Interviewer: The target is a carboxymuconolactone decarboxylase-like domain-containing protein from Pseudomonadota: MEHNERMKRGFEVLKKMGRQDTMLNQKVLYPDVYDLSVGFLFGEIWTRPHLTLRERELITLAANIATARPNGTHSHYRSAKHIGITKEEIMEVIIHVGMYAGWPALAHAVLQYTEVLEEDAAKERSKKKTTRGSRKTK

The starting nanobody, numbered sequentially along its chain, is: QVQLVESGGGLVQPGGSLRLSCVDSRSISPGYQMNWYRQAPGKERELVAALSKDGRAVYADSVKGRFTISRDNAKNTVYLQMRDLKPEDTAVYYCNLLNPRRDYLLPWGQGTQVTVSS

Predicted structure:
């Protein structure tokens, strides 16, 4: 697949996942990893047939939870929400995977997901303060 | 709550210079990658410059050699020095922090408008 074509497809997937702005950080540190992430991972692998975007996100969460990844899982909890996977469904993934990957993997996943929920709640409080001051009274 | 405030935009002729400022009211930016983005009407937001926590700077090809990102930790401020401005640089400019462990950006601020007109 042509480099420009797969980069375009990767950016479209990342937009659907709400990650288009955060993925630009790899360009600073590792431009070759950025090209592989956007072009190959999201542009070619995530666009393969037979699994939906939702199914691929659930599988990715399961793999990260099962291996207790210290980094990389927070973004997938957020993208899962962005594409419509519910909090209840994410908790079921954590519980189910924990039964096979072990209790410490479950506990680690709960901690990481709690961090995401807390960060999202803080972000929502900030938006309400900004909106109340400038728009809500009109 | 971390809040970033952009300033320093304005109307400038082609070839002119501006320095944008991004003030971090919570003083957490020393441990973070600081990014400048821009968005022109009808266009997608794009990365303009980034400054990693270890001081390495990266620029979009369209601004290399003209823009310089820097940080003053004593003032909790990140700057974008823009030189040799072109009409194509017209956009709203935004700063943001990136938590590298969380791959998370803060809520977008209002930004600062830069207009380059001939």
């Amino acid at each position: 697949m042509e480099h420009n074509e797969r980069m375009k497809r990767g950016f479209e997937v990342l937009k659907k996942m709400g990650r288009q702005d955060t993925m630009l950080n790899q360009k600073v540190l590792y431009p070759d990893v950025y090209d592989l992430s956007v072009g190959f991972l999201f542009g070619e692998i995530w666009t393969r047939p037979h699994l939906t975007l939702r199914e691929r996100e659930l599988i990715t969460l399961a793999a990260n939870i099962a291996t207790a990844r210290p980094n990389g899982t927070h973004s997938h909890y957020r993208s899962a929400k962005h594409i419509g996977i519910t909090k209840e469904e994410i908790m079921e993934v954590i519980i189910h995977v924990g039964m096979y990957a072990g209790w410490p993997a479950l506990a680690h996943a709960v901690l990481q997901y709690t961090e995401v929920l807390e960060e999202d709640a803080a972000k929502e409080r900030s938006k309400k303060k900004t909106t109340r001051g400038s728009r809500k009274t009109k | 709550q971390v809040q970033l405030v952009e300033s320093g935009g304005g109307l400038v002729q082609p070839g002119g210079s501006l320095r944008l400022s991004c003030v971090d009211s919570r003083s957490i930016s020393p441990g973070y990658q600081m990014n400048w983005y821009r968005q022109a009407p009808g266009k997608e937001r794009e990365l303009v410059a980034a400054l990693s926590k270890d001081g390495r700077a990266v620029y979009a090809d369209s601004v290399k050699g003209r823009f310089t990102i820097s940080r003053d930790n004593a003032k909790n401020t990140v700057y974008l020095q823009m030189r040799d401005l072109k009409p194509e640089d017209t956009a709203v400019y935004y700063c943001n922090l990136l938590n590298p462990r969380r791959d998370y950006l803060l809520p977008w601020g209002q930004g600062t408008q830069v207009t380059v007109s001939s």

Designer: Every structure and effect on binding here is a model's prediction, with no laboratory measurement behind it.

Interviewer: What does V58F+L98F do?

Designer: The binder's V58, in CDR2, rests against target V28, and its L98, in CDR3, against target N25. The mutant ranks higher and becomes the best design so far. F58 shifts to target L29, while F98 reaches both T22 and N25. The larger rings probably cover this helical surface better, though neither can be credited alone.

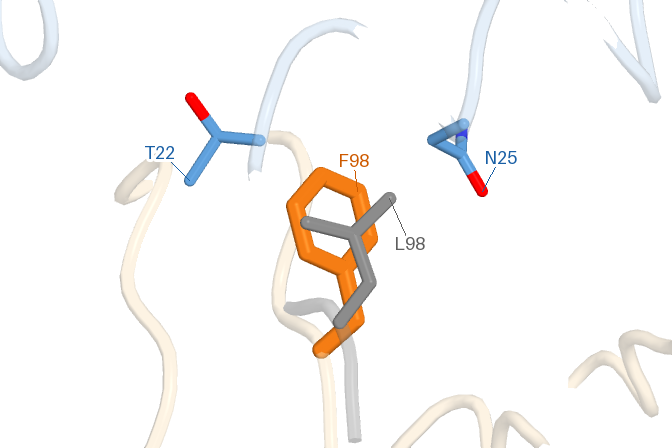
L98F beside target T22 and N25, with the old side chain gray, the new one orange and target residues blue. Dashes in these pictures mark polar contacts in a single prediction; the text follows the consensus of the predictions, so the two can differ.

Interviewer: Building on that, what about F58M+D103Y?

Designer: F58 touches target L29. D103, in CDR3, forms a salt bridge with target R19, hydrogen-bonds to T22 and touches S75. This pair ranks lower. M58 contacts target V28 and L29, but Y103 trades the aspartate's contacts for a hydrogen bond to Q26. Losing the charge pair is a plausible cause.

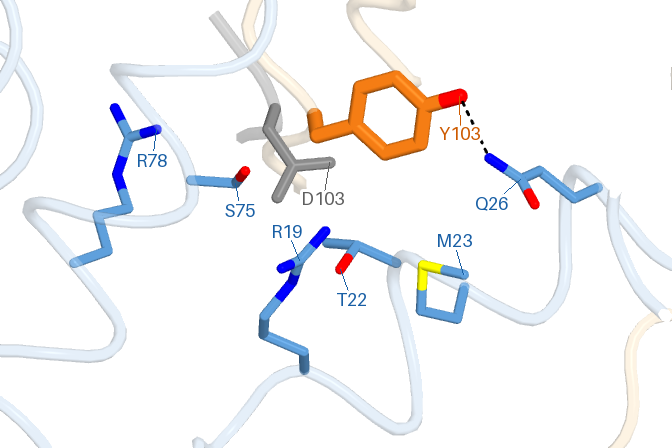
D103Y with target R19, T22, Q26 and S75.

Interviewer: And N35Q+R101E?

Designer: N35, in CDR1, grazes target N25, and R101, in CDR3, pairs with target E115. The result ranks far lower. Q35 gains a hydrogen bond to target N25, but E101 only brushes N71. Reversing the charge removes a salt bridge and may add repulsion from E115.

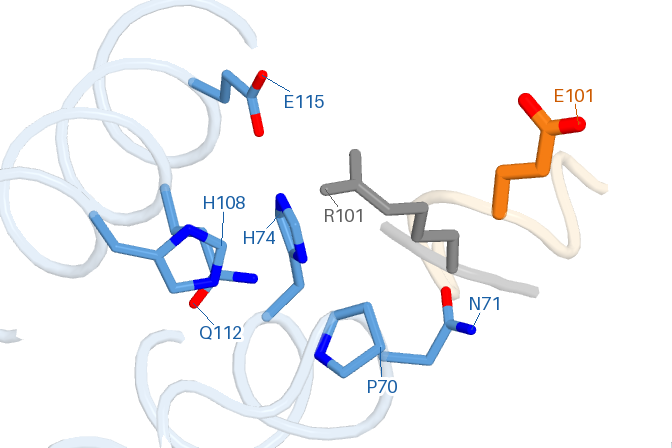
R101E near target N71, H74 and E115.

Interviewer: How does F98L+R102I fare?

Designer: F98 lies against target T22 and N25. R102, in CDR3, forms salt bridges with target E115 and E119, leans on H74 and hydrogen-bonds through its backbone to R78. Changing both ranks far lower. L98 keeps only N25 and I102 only H74. Isoleucine cannot pair with the glutamates, which likely matters, although the lost ring may contribute.

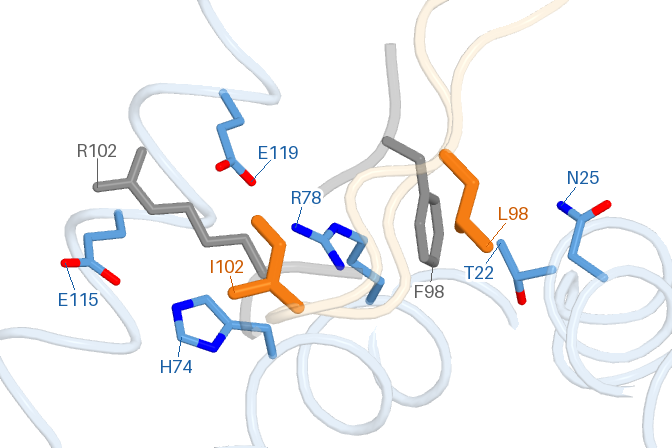
F98L+R102I with target T22, N25, H74, R78, E115 and E119.

Interviewer: What if it is F98L+R102L?

Designer: The same ring and arginine contacts are at stake, and this mutant also ranks far lower. L102 retains target H74, E119 and the backbone bond to R78, but makes no salt bridges. That suggests shape cannot replace charge here, with the caveat that both mutants share F98L.

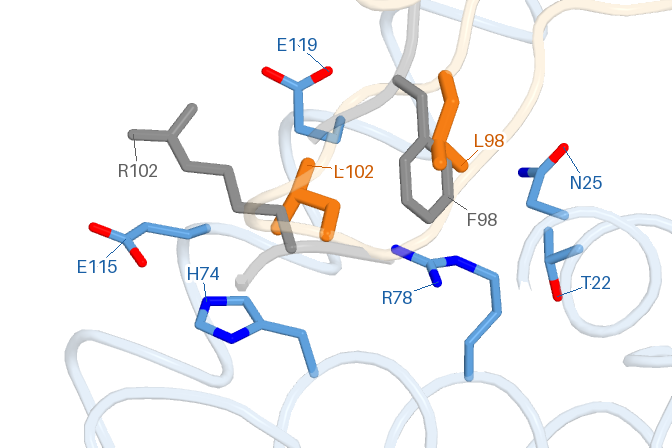
F98L+R102L with target T22, N25, H74, R78, E115 and E119.

Interviewer: What happens with R101Q+D103Y?

Designer: R101 pairs with target E115, and D103 with target R19. The design ranks far lower. Q101 merely skims target N71, and Y103 settles against Q26. Both salt bridges disappear, along with framework contacts to target F11, L24 and N25, so these CDR3 charges may help position the whole binder.

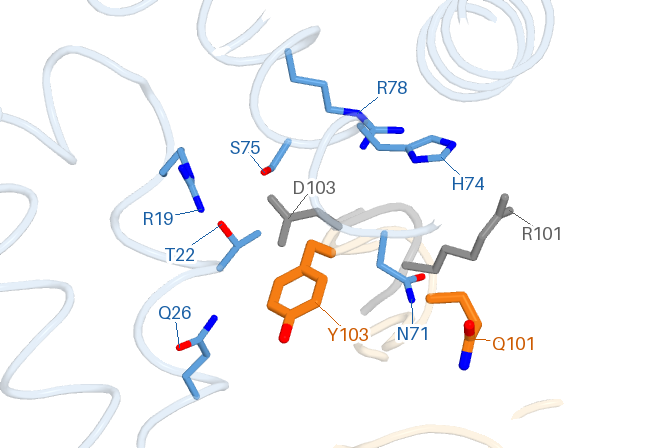
R101Q+D103Y among target R19, T22, Q26, N71 and S75.

Interviewer: And Y59E+R101T?

Designer: Y59, in CDR2, has a glancing contact with target V28, while R101 has its bridge to E115. This one ranks lower. E59 makes no lasting contact, and T101 only grazes target N71 and H74. Glutamate, glutamine and threonine at 101 all forfeit the bridge, a likely shared cost, though each comes with a second mutation.

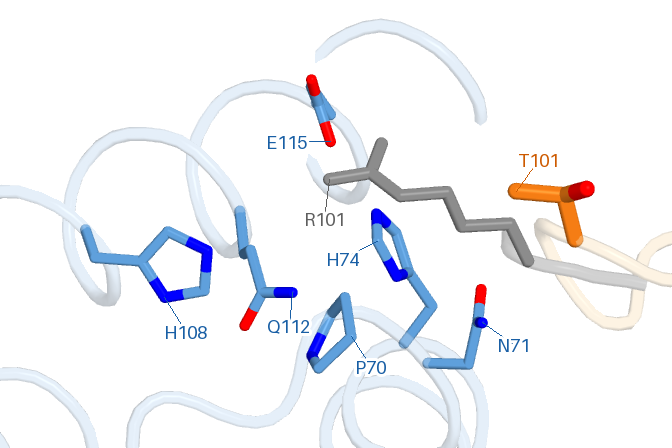
R101T near target N71, H74 and E115.

Interviewer: Further along CDR3, what does L105Y+L106Y do?

Designer: L105 sits against target D21 and T22, with a backbone hydrogen bond to K123, which L106 just brushes. The double tyrosine ranks far lower. Y105 hydrogen-bonds to target N25 and the backbone of D21 and T22, but loses K123, and Y106 finds no steady partner. Binder D103 also loses its bond to T22. Perhaps the extra bulk displaces the loop, outweighing the new bonds.

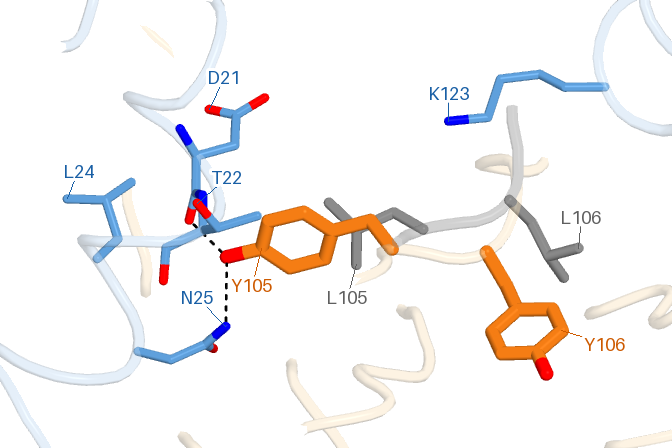
L105Y+L106Y with target D21, T22, N25 and K123.

Interviewer: How about F58R+P107G?

Designer: F58 touches target L29, and P107, in CDR3, lies along target K123, S126 and K127. The ranking is about the same, so neither mutation is kept. R58 still contacts L29, presumably through its hydrocarbon stem. G107 loses the proline's contacts, but gains elsewhere, including binder Q1 against target S126, may compensate.

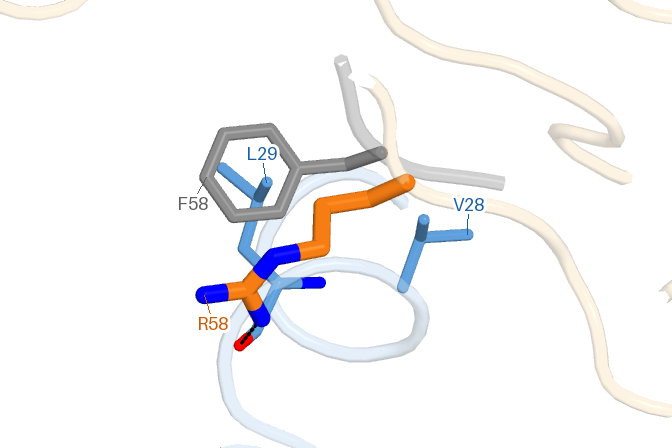
F58R beside target V28 and L29.

Interviewer: What does S52L do on its own?

Designer: S52, in CDR2, has no stable contact with the target. Leucine ranks higher, so S52L joins V58F+L98F in the best design so far. L52 only lightly touches target L29. A nonpolar side chain may suit that hydrophobic neighbor, but so faint a contact explains little.

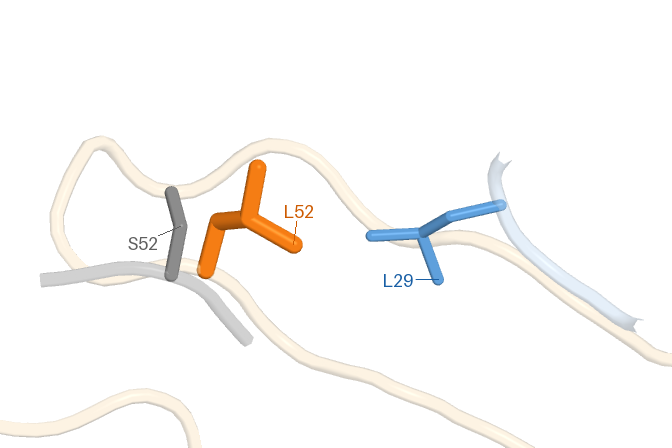
S52L beside target L29.

Interviewer: From there, what about M34Q+F58H?

Designer: M34, in CDR1, has no steady target partner, and F58 rests on target L29. The mutant ranks roughly level and is not carried forward. Q34 remains out of contact, while H58 preserves the L29 contact, suggesting that a smaller ring can serve.

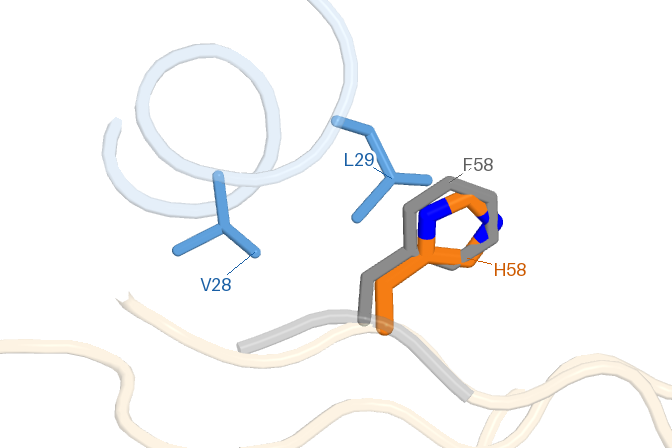
F58H beside target V28 and L29.

Interviewer: And F58W?

Designer: This replaces the same phenylalanine on target L29, and it ranks lower. W58 moves to target K27 and V28, and the binder's framework L47 loses V28. Tryptophan may be too large to sit where phenylalanine does.

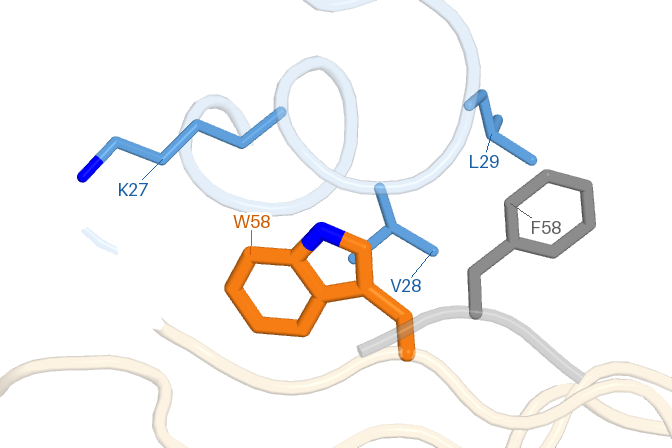
F58W with target K27, V28 and L29.

Interviewer: What comes of Y59I?

Designer: Y59 scarcely reaches target V28. Isoleucine there ranks far lower. I59 has no steady contact, and framework residues Y37, E44 and L47 lose their packing against target L24, F11 and N25, respectively. The tyrosine's own contact cannot explain so large a drop; it may instead support how the binder sits.

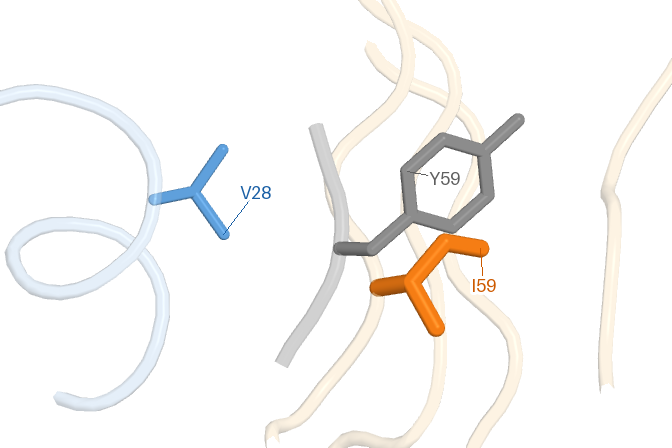
Y59I near target V28.

Interviewer: How does L52I compare?

Designer: L52 just grazes target L29. Its isomer ranks far lower. I52 actually makes fuller contact, with target V28 and L29, but binder Y37 loses target L24, and binder L47 loses N25 and V28. Branching closer to the backbone might shift the binder, gaining local contact at the framework's expense.

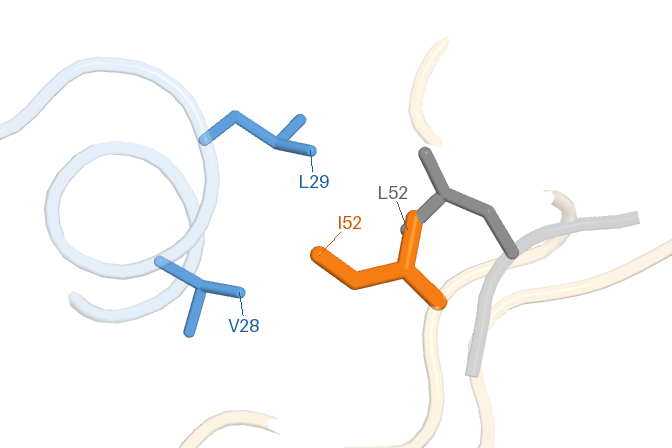
L52I beside target V28 and L29.

Interviewer: And A50V+D103E?

Designer: A50, in CDR2, hardly reaches target L29, while D103 engages target R19, T22 and S75. This mutant ranks higher, and both mutations are kept. V50 nestles against target V28 and L29. E103 gives up T22 but keeps the R19 salt bridge, adding a hydrogen bond to S75 and a backbone one to R78. Better hydrophobic filling, a longer reach with the same charge, or both could be responsible.

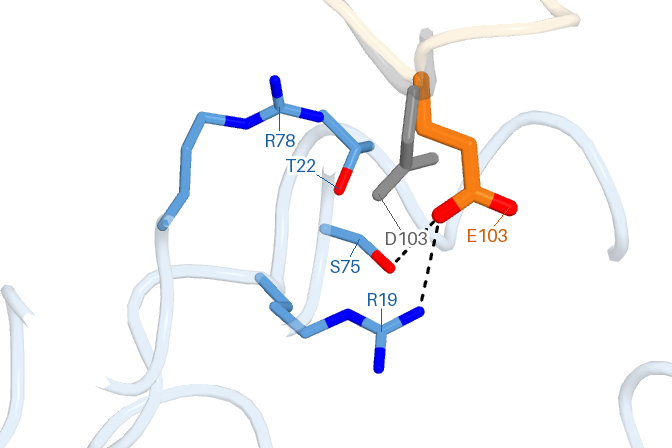
D103E with target R19, T22, S75 and R78.

Interviewer: Which design is best overall?

Designer: The one carrying A50V+S52L+V58F+L98F+D103E. It ranks far higher than the start, and its interface is predicted with confidence. Its sequence is: QVQLVESGGGLVQPGGSLRLSCVDSRSISPGYQMNWYRQAPGKERELVAVLLKDGRAFYADSVKGRFTISRDNAKNTVYLQMRDLKPEDTAVYYCNLFNPRREYLLPWGQGTQVTVSS

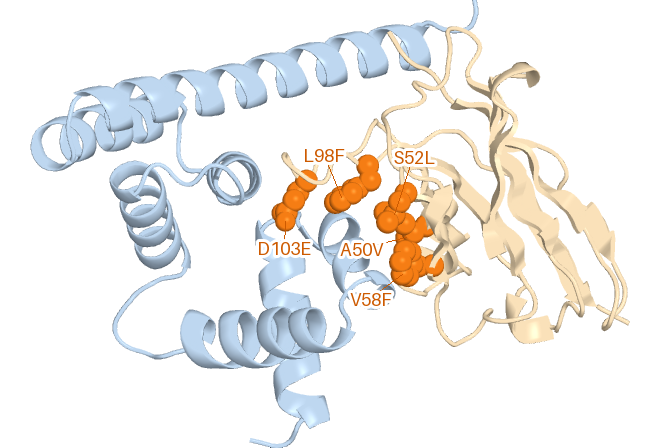
The final complex, with the target pale blue, the binder pale orange and side chains that differ from the start as orange spheres.

Interviewer: So what does this target want from a binder?

Designer: The predictions favor matched charges in CDR3: arginines at 101 and 102 facing the target's acidic E115 and E119 patch, and an acid at 103 facing target R19. In the framework, E44 and R45 add salt bridges to target K15 and D21.

They also favor well-sized nonpolar side chains along the target's stretch from D21 to L29. Binder V50 and F58 cover the V28 and L29 patch, with L52 at its edge. F98 lies over target T22 and N25, and L105 over D21 and T22, supported by framework Y37, L47 and W108. Binder Y59 is worth keeping despite its faint contact.

They disfavor mutants that remove those CDR3 charges, put tyrosines at both 105 and 106, or place tryptophan at 58 or isoleucine at 52 or 59. An added contact is not enough to improve predicted binding, especially when salt bridges or framework packing are lost with it.